# Substitutions in a minibinder against peptidyl-prolyl cis-trans isomerase C

Target, peptidyl-prolyl cis-trans isomerase C from an unclassified Candidatus Sumerlaeota organism: MANEVHAFHILVPTEAKALELKSSIEKDGEKFARVAKRNSTCPSSAKGGELGWFSKGQMVPEFETAAFNGEVGKVLGPVKTQFGYHLILVDEVR

Starting binder: SEEELDEEIAELEAELSEEERRLALRIARAIERKVRRQARRERRSSRERVDELVNRYWFIELAKYNANLSEAAMKFLSRLMIKAAKKIAQ

Predicted starting complex, target first:
């Protein structure tokens, strides 16, 4: 079981928007970082959605569950939290 | 650029009600205070570390305020925190 994950995310207000962006990354070849810079409402958008390393207990539960159980390298989500809908990309675990 | 960020902040601010603007500024100050305190405790104020702390306290502080902020207010707050992170990092 991983102790920490390194992840990126995109936060948008609606599931429909999250699904649209997921399709643009998976089907149209858009880069996750570019999509995050253009669309995410979080300060991490400035760095392509990069959140850095985090352990359990440091993020909201729904996000944490998806990030720690998800496949590395796959765009995860949409994940609903009290803030909206997240797409998540875990690129490394340790 | 810094000028583009300032222009974006001004445009977003113009879309906000006075109530939303005041709330976003209050949250921004709370986040900045927590980030500065933690960076000082860790003796780590690199840009990368400050950005990580901003991301962490962003979610913590928004949850406390039961933030029903509009998309414009969320972006305004976000841009304020990007600007603050640059100031904090040394």
């Amino acid at each position: 079981m991983a102790n920490e994950v390194h992840a990126f995310h995109i936060l948008v207000p609606t599931e429909a928007k999250a699904l649209e962006l997921k399709s643009s990354i998976e089907k149209d070849g858009e880069k996750f970082a570019r999509v995050a810079k253009r669309n995410s409402t979080c300060p991490s958008s400035a760095k392509g959605g990069e959140l850095g390393w985090f352990s359990k207990g440091q993020m909201v539960p729904e996000f944490e569950t998806a990030a720690f159980n998800g496949e590395v390298g796959k765009v995860l989500g949409p994940v609903k939290t009290q803030f909206g809908y997240h797409l998540i990309l875990v690129d490394e675990v340790r | 650029s810094e000028e583009e960020l300032d222009e974006e902040i001004a445009e977003l601010e113009a879309e906000l009600s006075e109530e939303e603007r005041r709330l976003a500024l209050r949250i921004a100050r709370a986040i900045e205070r927590k980030v500065r305190r933690q960076a000082r405790r860790e003796r780590r104020s690199s840009r990368e570390r400050v950005d990580e702390l901003v991301n962490r306290y962003w979610f913590i502080e928004l949850a406390k305020y039961n933030a029903n902020l509009s998309e414009a207010a969320m972006k305004f707050l976000s841009r304020l925190m990007i600007k603050a992170a640059k100031k904090i990092a040394q």

All structures and effects on binding were computed, and none was measured.

## Around target Pro43 and Lys47

The binder mutant Trp58Tyr/Ser78Asn/Met81Gln was expected to bind far more weakly than the starting design, which was the first reference. It could not be placed reliably on the target. Trp58 in binder helix 3 and Ser78 and Met81 in helix 4 had all rested against target Pro43, so more polar or bulkier groups may have suited that nonpolar ring poorly.

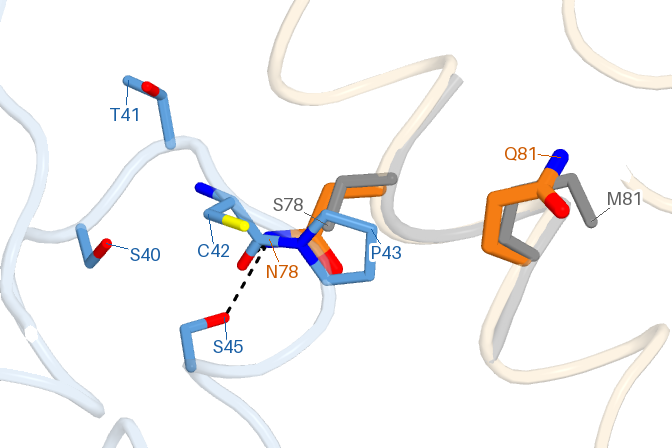
Ser78Asn and Met81Gln near target Cys42 and Pro43, with old side chains gray, new ones orange and target residues blue. Dashes in these pictures mark polar contacts in a single prediction; only those that persist from model to model count as bonds in the text.

Arg56Gln, in helix 3, left predicted binding about the same, and the reference was kept. Arginine had only grazed target Gln58, and glutamine brushed both Gln58 and Trp53. The positive charge seemed dispensable.

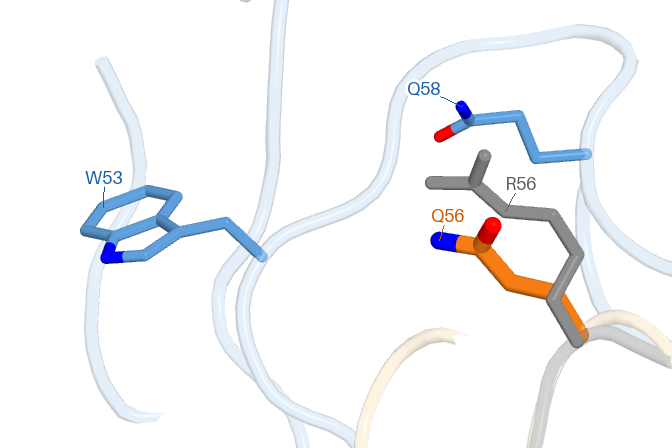
Arg56Gln beside target Trp53 and Gln58.

Glu48Met/Asp51Glu/Glu71Ala was expected to be a weaker binder. Glu51 preserved the salt bridge to target Lys47, but Met48 lost a marginal contact with that lysine. In helix 4, the short Ala71 scarcely reached target Pro13, and binder Lys75 came away from target Thr41. Thinner packing at this edge was a possible cause.

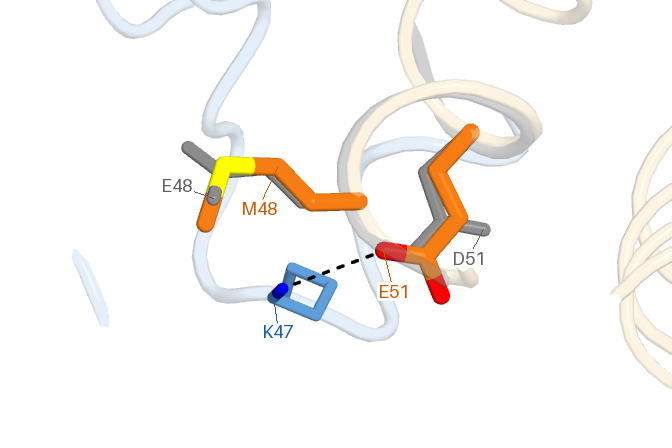
Asp51Glu and Glu48Met near target Lys47.

## The helix 4 edge

With Arg79Leu, no real change in binding was predicted. Arginine had made only a glancing contact with target Ser45, and leucine made no lasting one. Binder Ser78 shifted its backbone hydrogen bond from target Cys42 to Thr41, and a little nearby packing was lost without evident cost. The reference stayed.

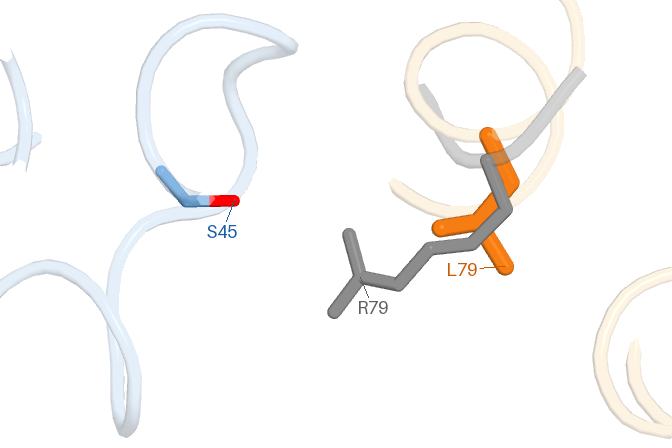
Arg79Leu next to target Ser45.

Glu48Val/Glu71Lys was expected to be a much weaker binder, and its position on the target was uncertain. The mutant removed an acid near target Lys47 and reversed the charge beside target Pro13. Either could have mattered, but there were no dependable contacts to distinguish them.

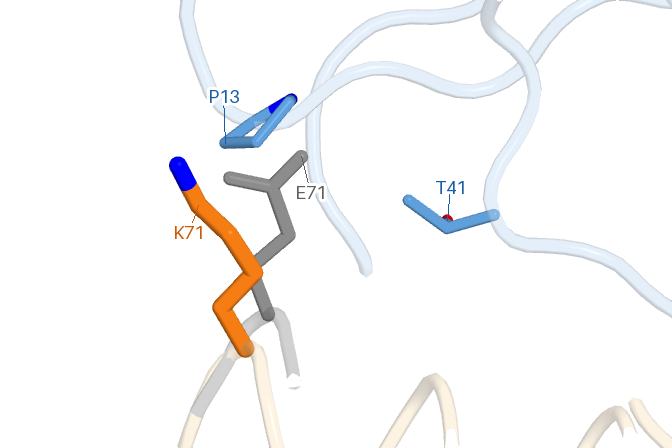
Glu71Lys near target Pro13 and Thr41.

Lys75Arg was expected to be a stronger binder and became the reference. Arginine kept the lysine's packing against target Thr41 and added a hydrogen bond to the backbone of target Asn39. Its longer reach and broad guanidinium group probably gave it better access to the backbone carbonyl.

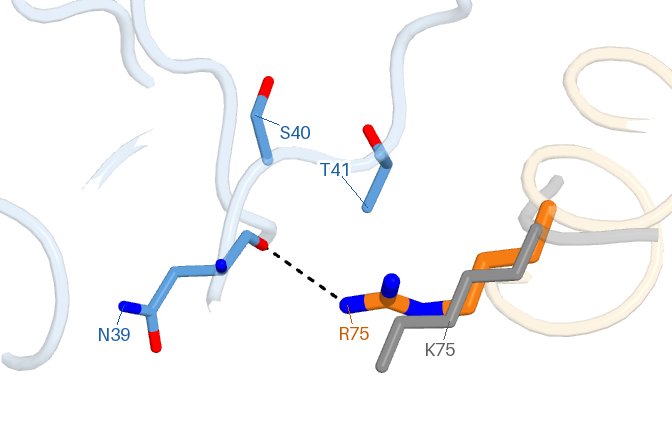
Lys75Arg beside target Asn39, Ser40 and Thr41.

## Helix 3 and neighbouring sites

For Phe59Glu/Asn66Asp/Arg75Glu, far weaker binding was predicted, with no credible arrangement of the complex. Binder Phe59 had sat among target His9, Cys42, Met59, Phe83 and His86, where burying a carboxylate would probably be costly. Glu75 also lacked arginine's ability to donate a hydrogen bond, while the loop residue Asn66 had only skimmed target Gln82.

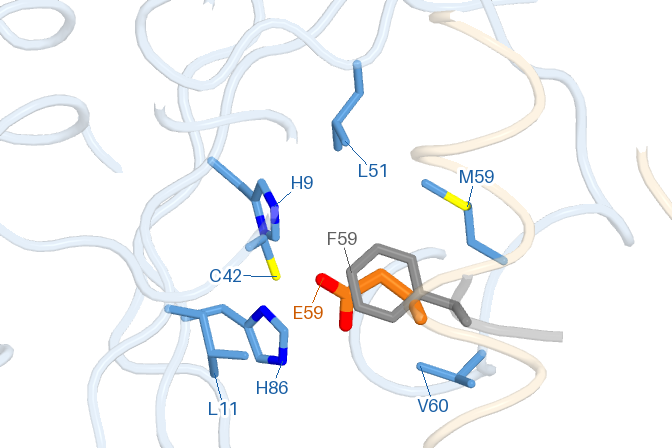
Phe59Glu among target His9, Cys42, Met59 and His86.

Arg56Thr was expected to bind about as well as the reference and was not retained. Arginine lay against target Gln58 in this reference, whereas the shorter threonine hardly reached it. As with glutamine, the position appeared tolerant.

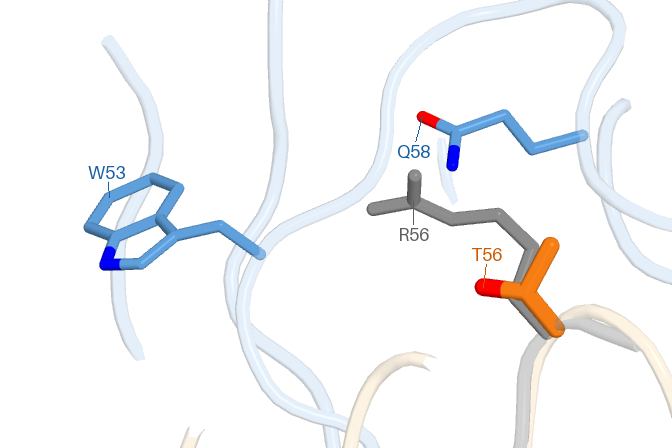
Arg56Thr near target Trp53 and Gln58.

Leu62Phe/Glu71Ser gave a large drop in predicted binding. Phe62, in helix 3, still lay against target Phe83, but Ser71 only brushed target Pro13 and Thr41, and binder Arg75 lost its hydrogen bond to target Asn39. The larger ring may have displaced the binder, or the smaller serine may have left the helix 4 edge unsupported.

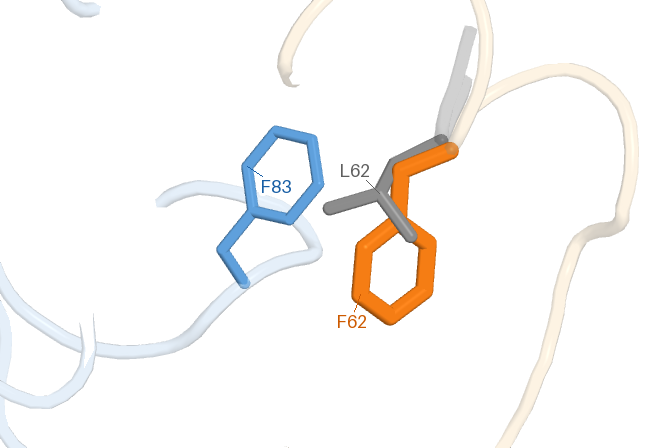
Leu62Phe against target Phe83.

The mutant Arg44Asp/Asp51Glu had essentially unchanged predicted affinity and was set aside. Loop position 44 made no persistent target contact with either residue, and Glu51 reproduced the packing and salt bridge of Asp51 with target Lys47. Either acid seemed adequate, suggesting that the earlier loss with Glu48Met/Asp51Glu/Glu71Ala came from its other substitutions.

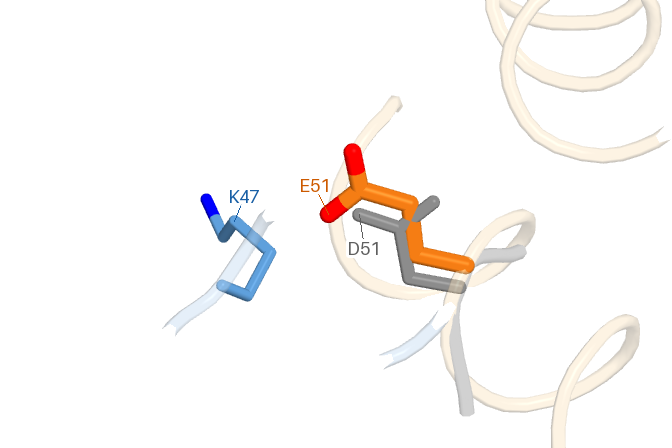
Asp51Glu beside target Lys47.

Phe59Ile/Leu62Met/Glu71Arg was expected to be a far weaker binder. No trustworthy complex emerged. Although positions 59 and 62 remained hydrophobic, branched isoleucine may not have filled the space occupied by a flat ring. The simultaneous charge reversal beside target Pro13 prevented any firm attribution.

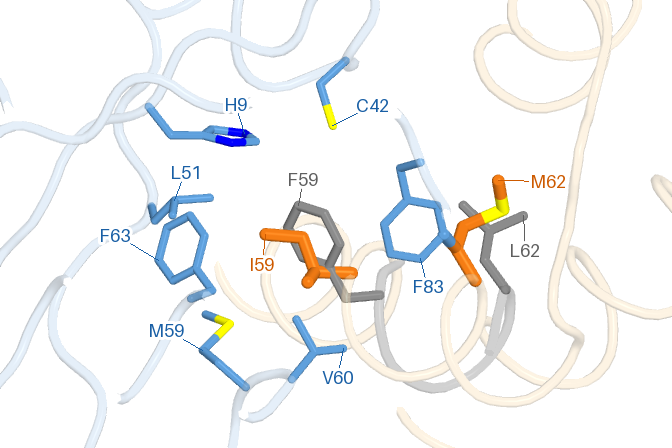
Phe59Ile and Leu62Met near target His9, Cys42, Val60 and Phe83.

Weaker binding was predicted for Glu71Leu/Arg75Leu. The leucines maintained packing on target Pro13 and Thr41, respectively, but Leu75 could not form the hydrogen bond to target Asn39. Together with the Lys75Arg result, this suggested that nonpolar contact alone was insufficient at this edge.

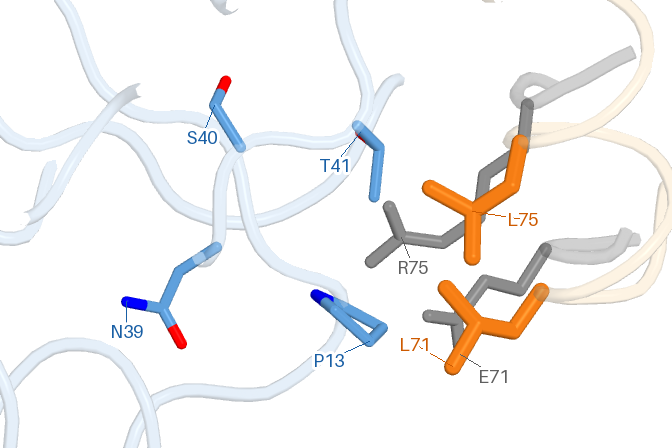
Arg75Leu and Glu71Leu near target Pro13, Asn39, Ser40 and Thr41.

Ala63Ile/Glu71Pro was expected to bind much more weakly. Ile63, in helix 3, packed against target Val60 and Phe83, where alanine had made little contact, and Pro71 still met target Pro13. However, binder Arg75 lost its hold on both target Asn39 and Thr41. Proline may have distorted helix 4, or isoleucine may have shifted the binder, and new hydrogen bonds from binder Ser78 and Arg79 did not compensate.

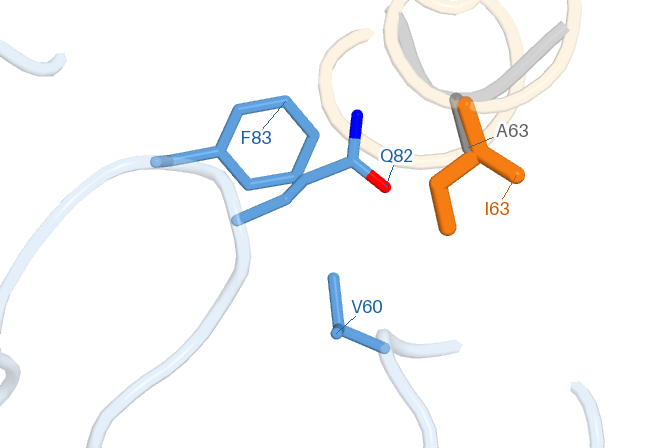
Ala63Ile beside target Val60, Gln82 and Phe83.

## The helix 3 face and the binder's outer surface

Trp58Phe/Ile60Lys/Ser78Ala was expected to be a stronger binder, and all three substitutions were carried forward. Phe58 stayed on target Pro43 but no longer reached Cys42. Ala78 packed on both despite lacking serine's hydrogen bond, and Lys60 made no consistent contact. Binder Phe59 traded target Met59 for Leu11, and binder Asn55 gained a hydrogen bond to the backbone of target Ser44. Smaller nonpolar side chains may have let the helices settle better around Pro43, although no substitution was tested alone.

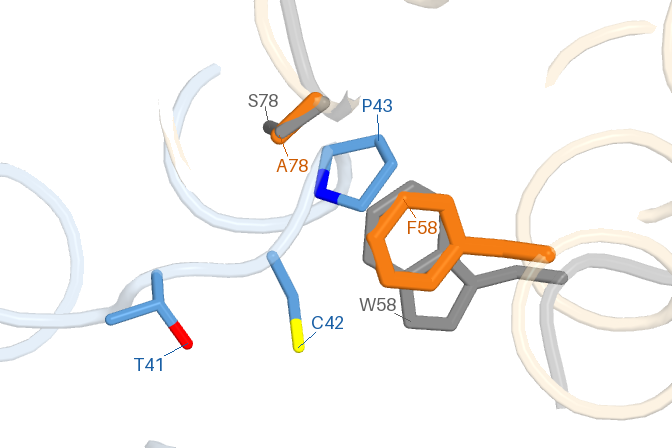
Ser78Ala and Trp58Phe near target Thr41, Cys42 and Pro43.

With Arg47Glu/Arg56Ile, predicted binding strengthened, and this mutant became the reference. Binder Arg47, in helix 3, had made no stable contact, whereas Glu47 formed a salt bridge with target Lys47. Ile56 packed on target Gln58 as arginine had. Binder Glu52 and Arg79 gained hydrogen bonds to the target Trp53 backbone and Ser45, respectively, while binder Asn55 left target Ser44. The new charge pair was a plausible source of the gain, though isoleucine may have contributed.

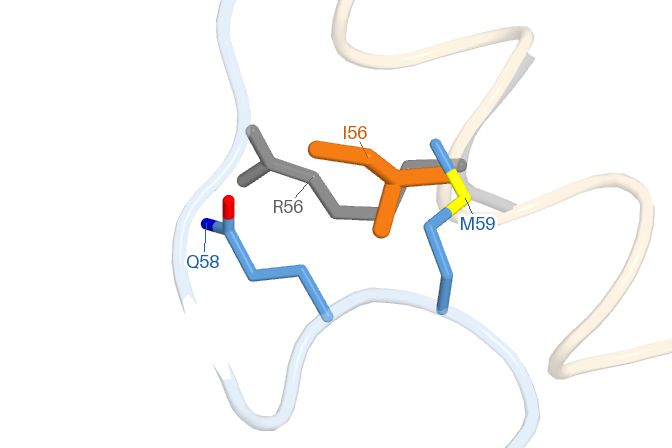
Arg56Ile beside target Gln58 and Met59.

Phe59Leu/Arg75Asn was expected to be a weaker binder. Leu59 retained target Phe83 but lost His9, Leu11, Cys42 and His86. Asn75 still packed on target Thr41, without the hydrogen bonds that arginine made in this reference to the backbone of Asn39 and Ser40. Both replacements were apparently too small to reach their former partners.

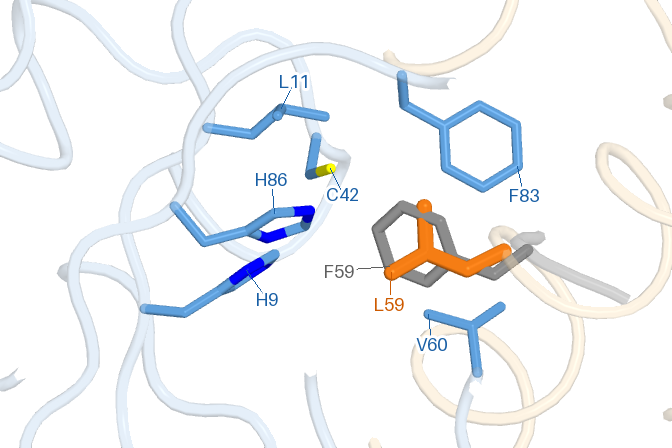
Phe59Leu among target His9, Leu11, Cys42, Phe83 and His86.

Glu15Lys, in helix 1, made little difference to predicted binding and was not adopted. Neither residue engaged the target. The hydrogen bond from binder Arg79 to target Ser45 disappeared, which suggested that it contributed little.

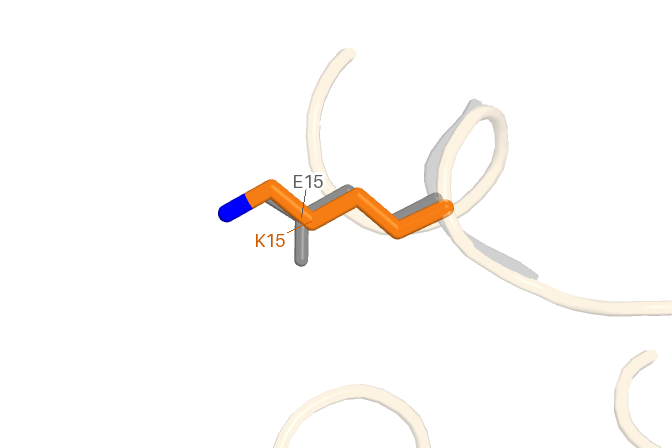
Glu15Lys, with no target residue close enough to be drawn.

The mutant Phe58Ile/Leu62Ile was expected to bind more weakly than the reference. The isoleucines still met target Pro43 and Phe83, respectively, but binder Met81 no longer packed on Pro43, nor binder Asp51 on target Lys47. Branching close to the backbone, which helices accommodate less readily, may have altered the fit of helix 3.

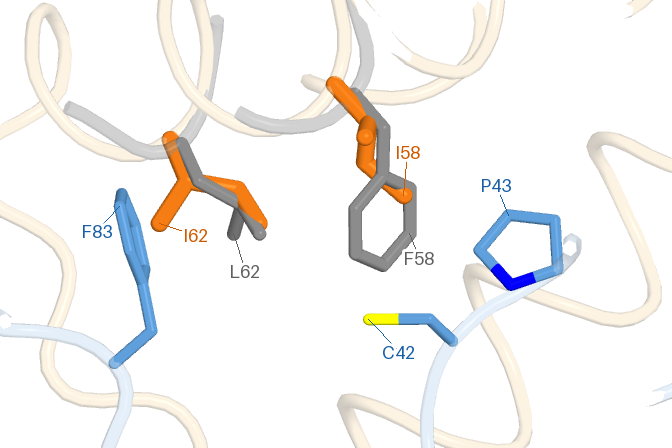
Leu62Ile and Phe58Ile near target Cys42, Pro43 and Phe83.

Phe58Pro/Phe59Glu/Ala63Leu was expected to be a much weaker binder, and no reliable binding mode was found. Proline probably disrupted helix 3, while glutamate put a charge in the largely nonpolar site that had held Phe59. The effect of Leu63, near target Phe83, could not be separated from these.

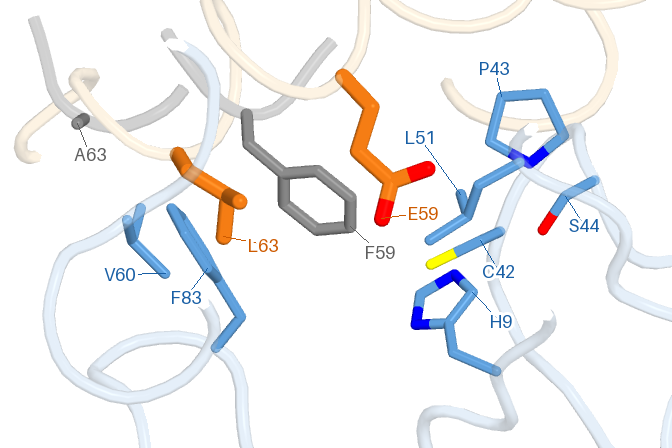
Phe59Glu and Ala63Leu, laid onto the earlier design's pose, near target His9, Cys42, Val60 and Phe83.

## The interface as a whole

The best design carried Arg47Glu/Arg56Ile/Trp58Phe/Ile60Lys/Lys75Arg/Ser78Ala. It was expected to be a far stronger binder than the starting design, and its interface was predicted with confidence.

Final binder: SEEELDEEIAELEAELSEEERRLALRIARAIERKVRRQARRERRSSEERVDELVNIYFFKELAKYNANLSEAAMRFLARLMIKAAKKIAQ

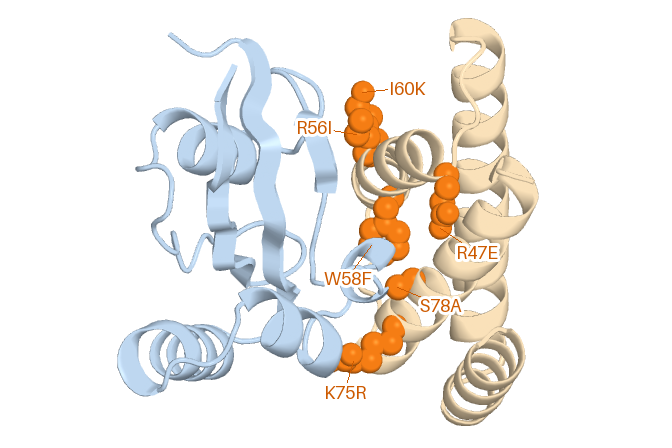
The final complex, with the target pale blue, the binder pale orange and side chains that differ from the start as orange spheres.

The predictions favored a nonpolar core supplied by binder helices 3 and 4. Phe59 occupied the site lined by target His9, Leu11, Cys42, Phe83 and His86, with Leu62 beside it on Phe83. Target Pro43 was surrounded by binder Val54, Phe58, Ala78, Met81 and Ile82, where the preferred combination had an aromatic ring at 58 and a small side chain at 78.

Around this core, the predictions favored arginine at binder position 75, hydrogen bonding to the target backbone at Asn39 and Ser40, and acids at 47 and 51 to pair with target Lys47. Binder Glu52 and Asn55 added hydrogen bonds to the backbone of target Trp53 and Glu50. Binder positions 15, 44, 56 and 79 tolerated the changes tried.

Every mutant that replaced binder Phe59, Leu62 or Glu71, enlarged Ala63 or shortened Arg75 was predicted to bind more weakly, as were those with proline in an interface helix or more polar groups around target Pro43. These changes always came with other substitutions, so their individual costs remained uncertain, but the predictions favored avoiding them.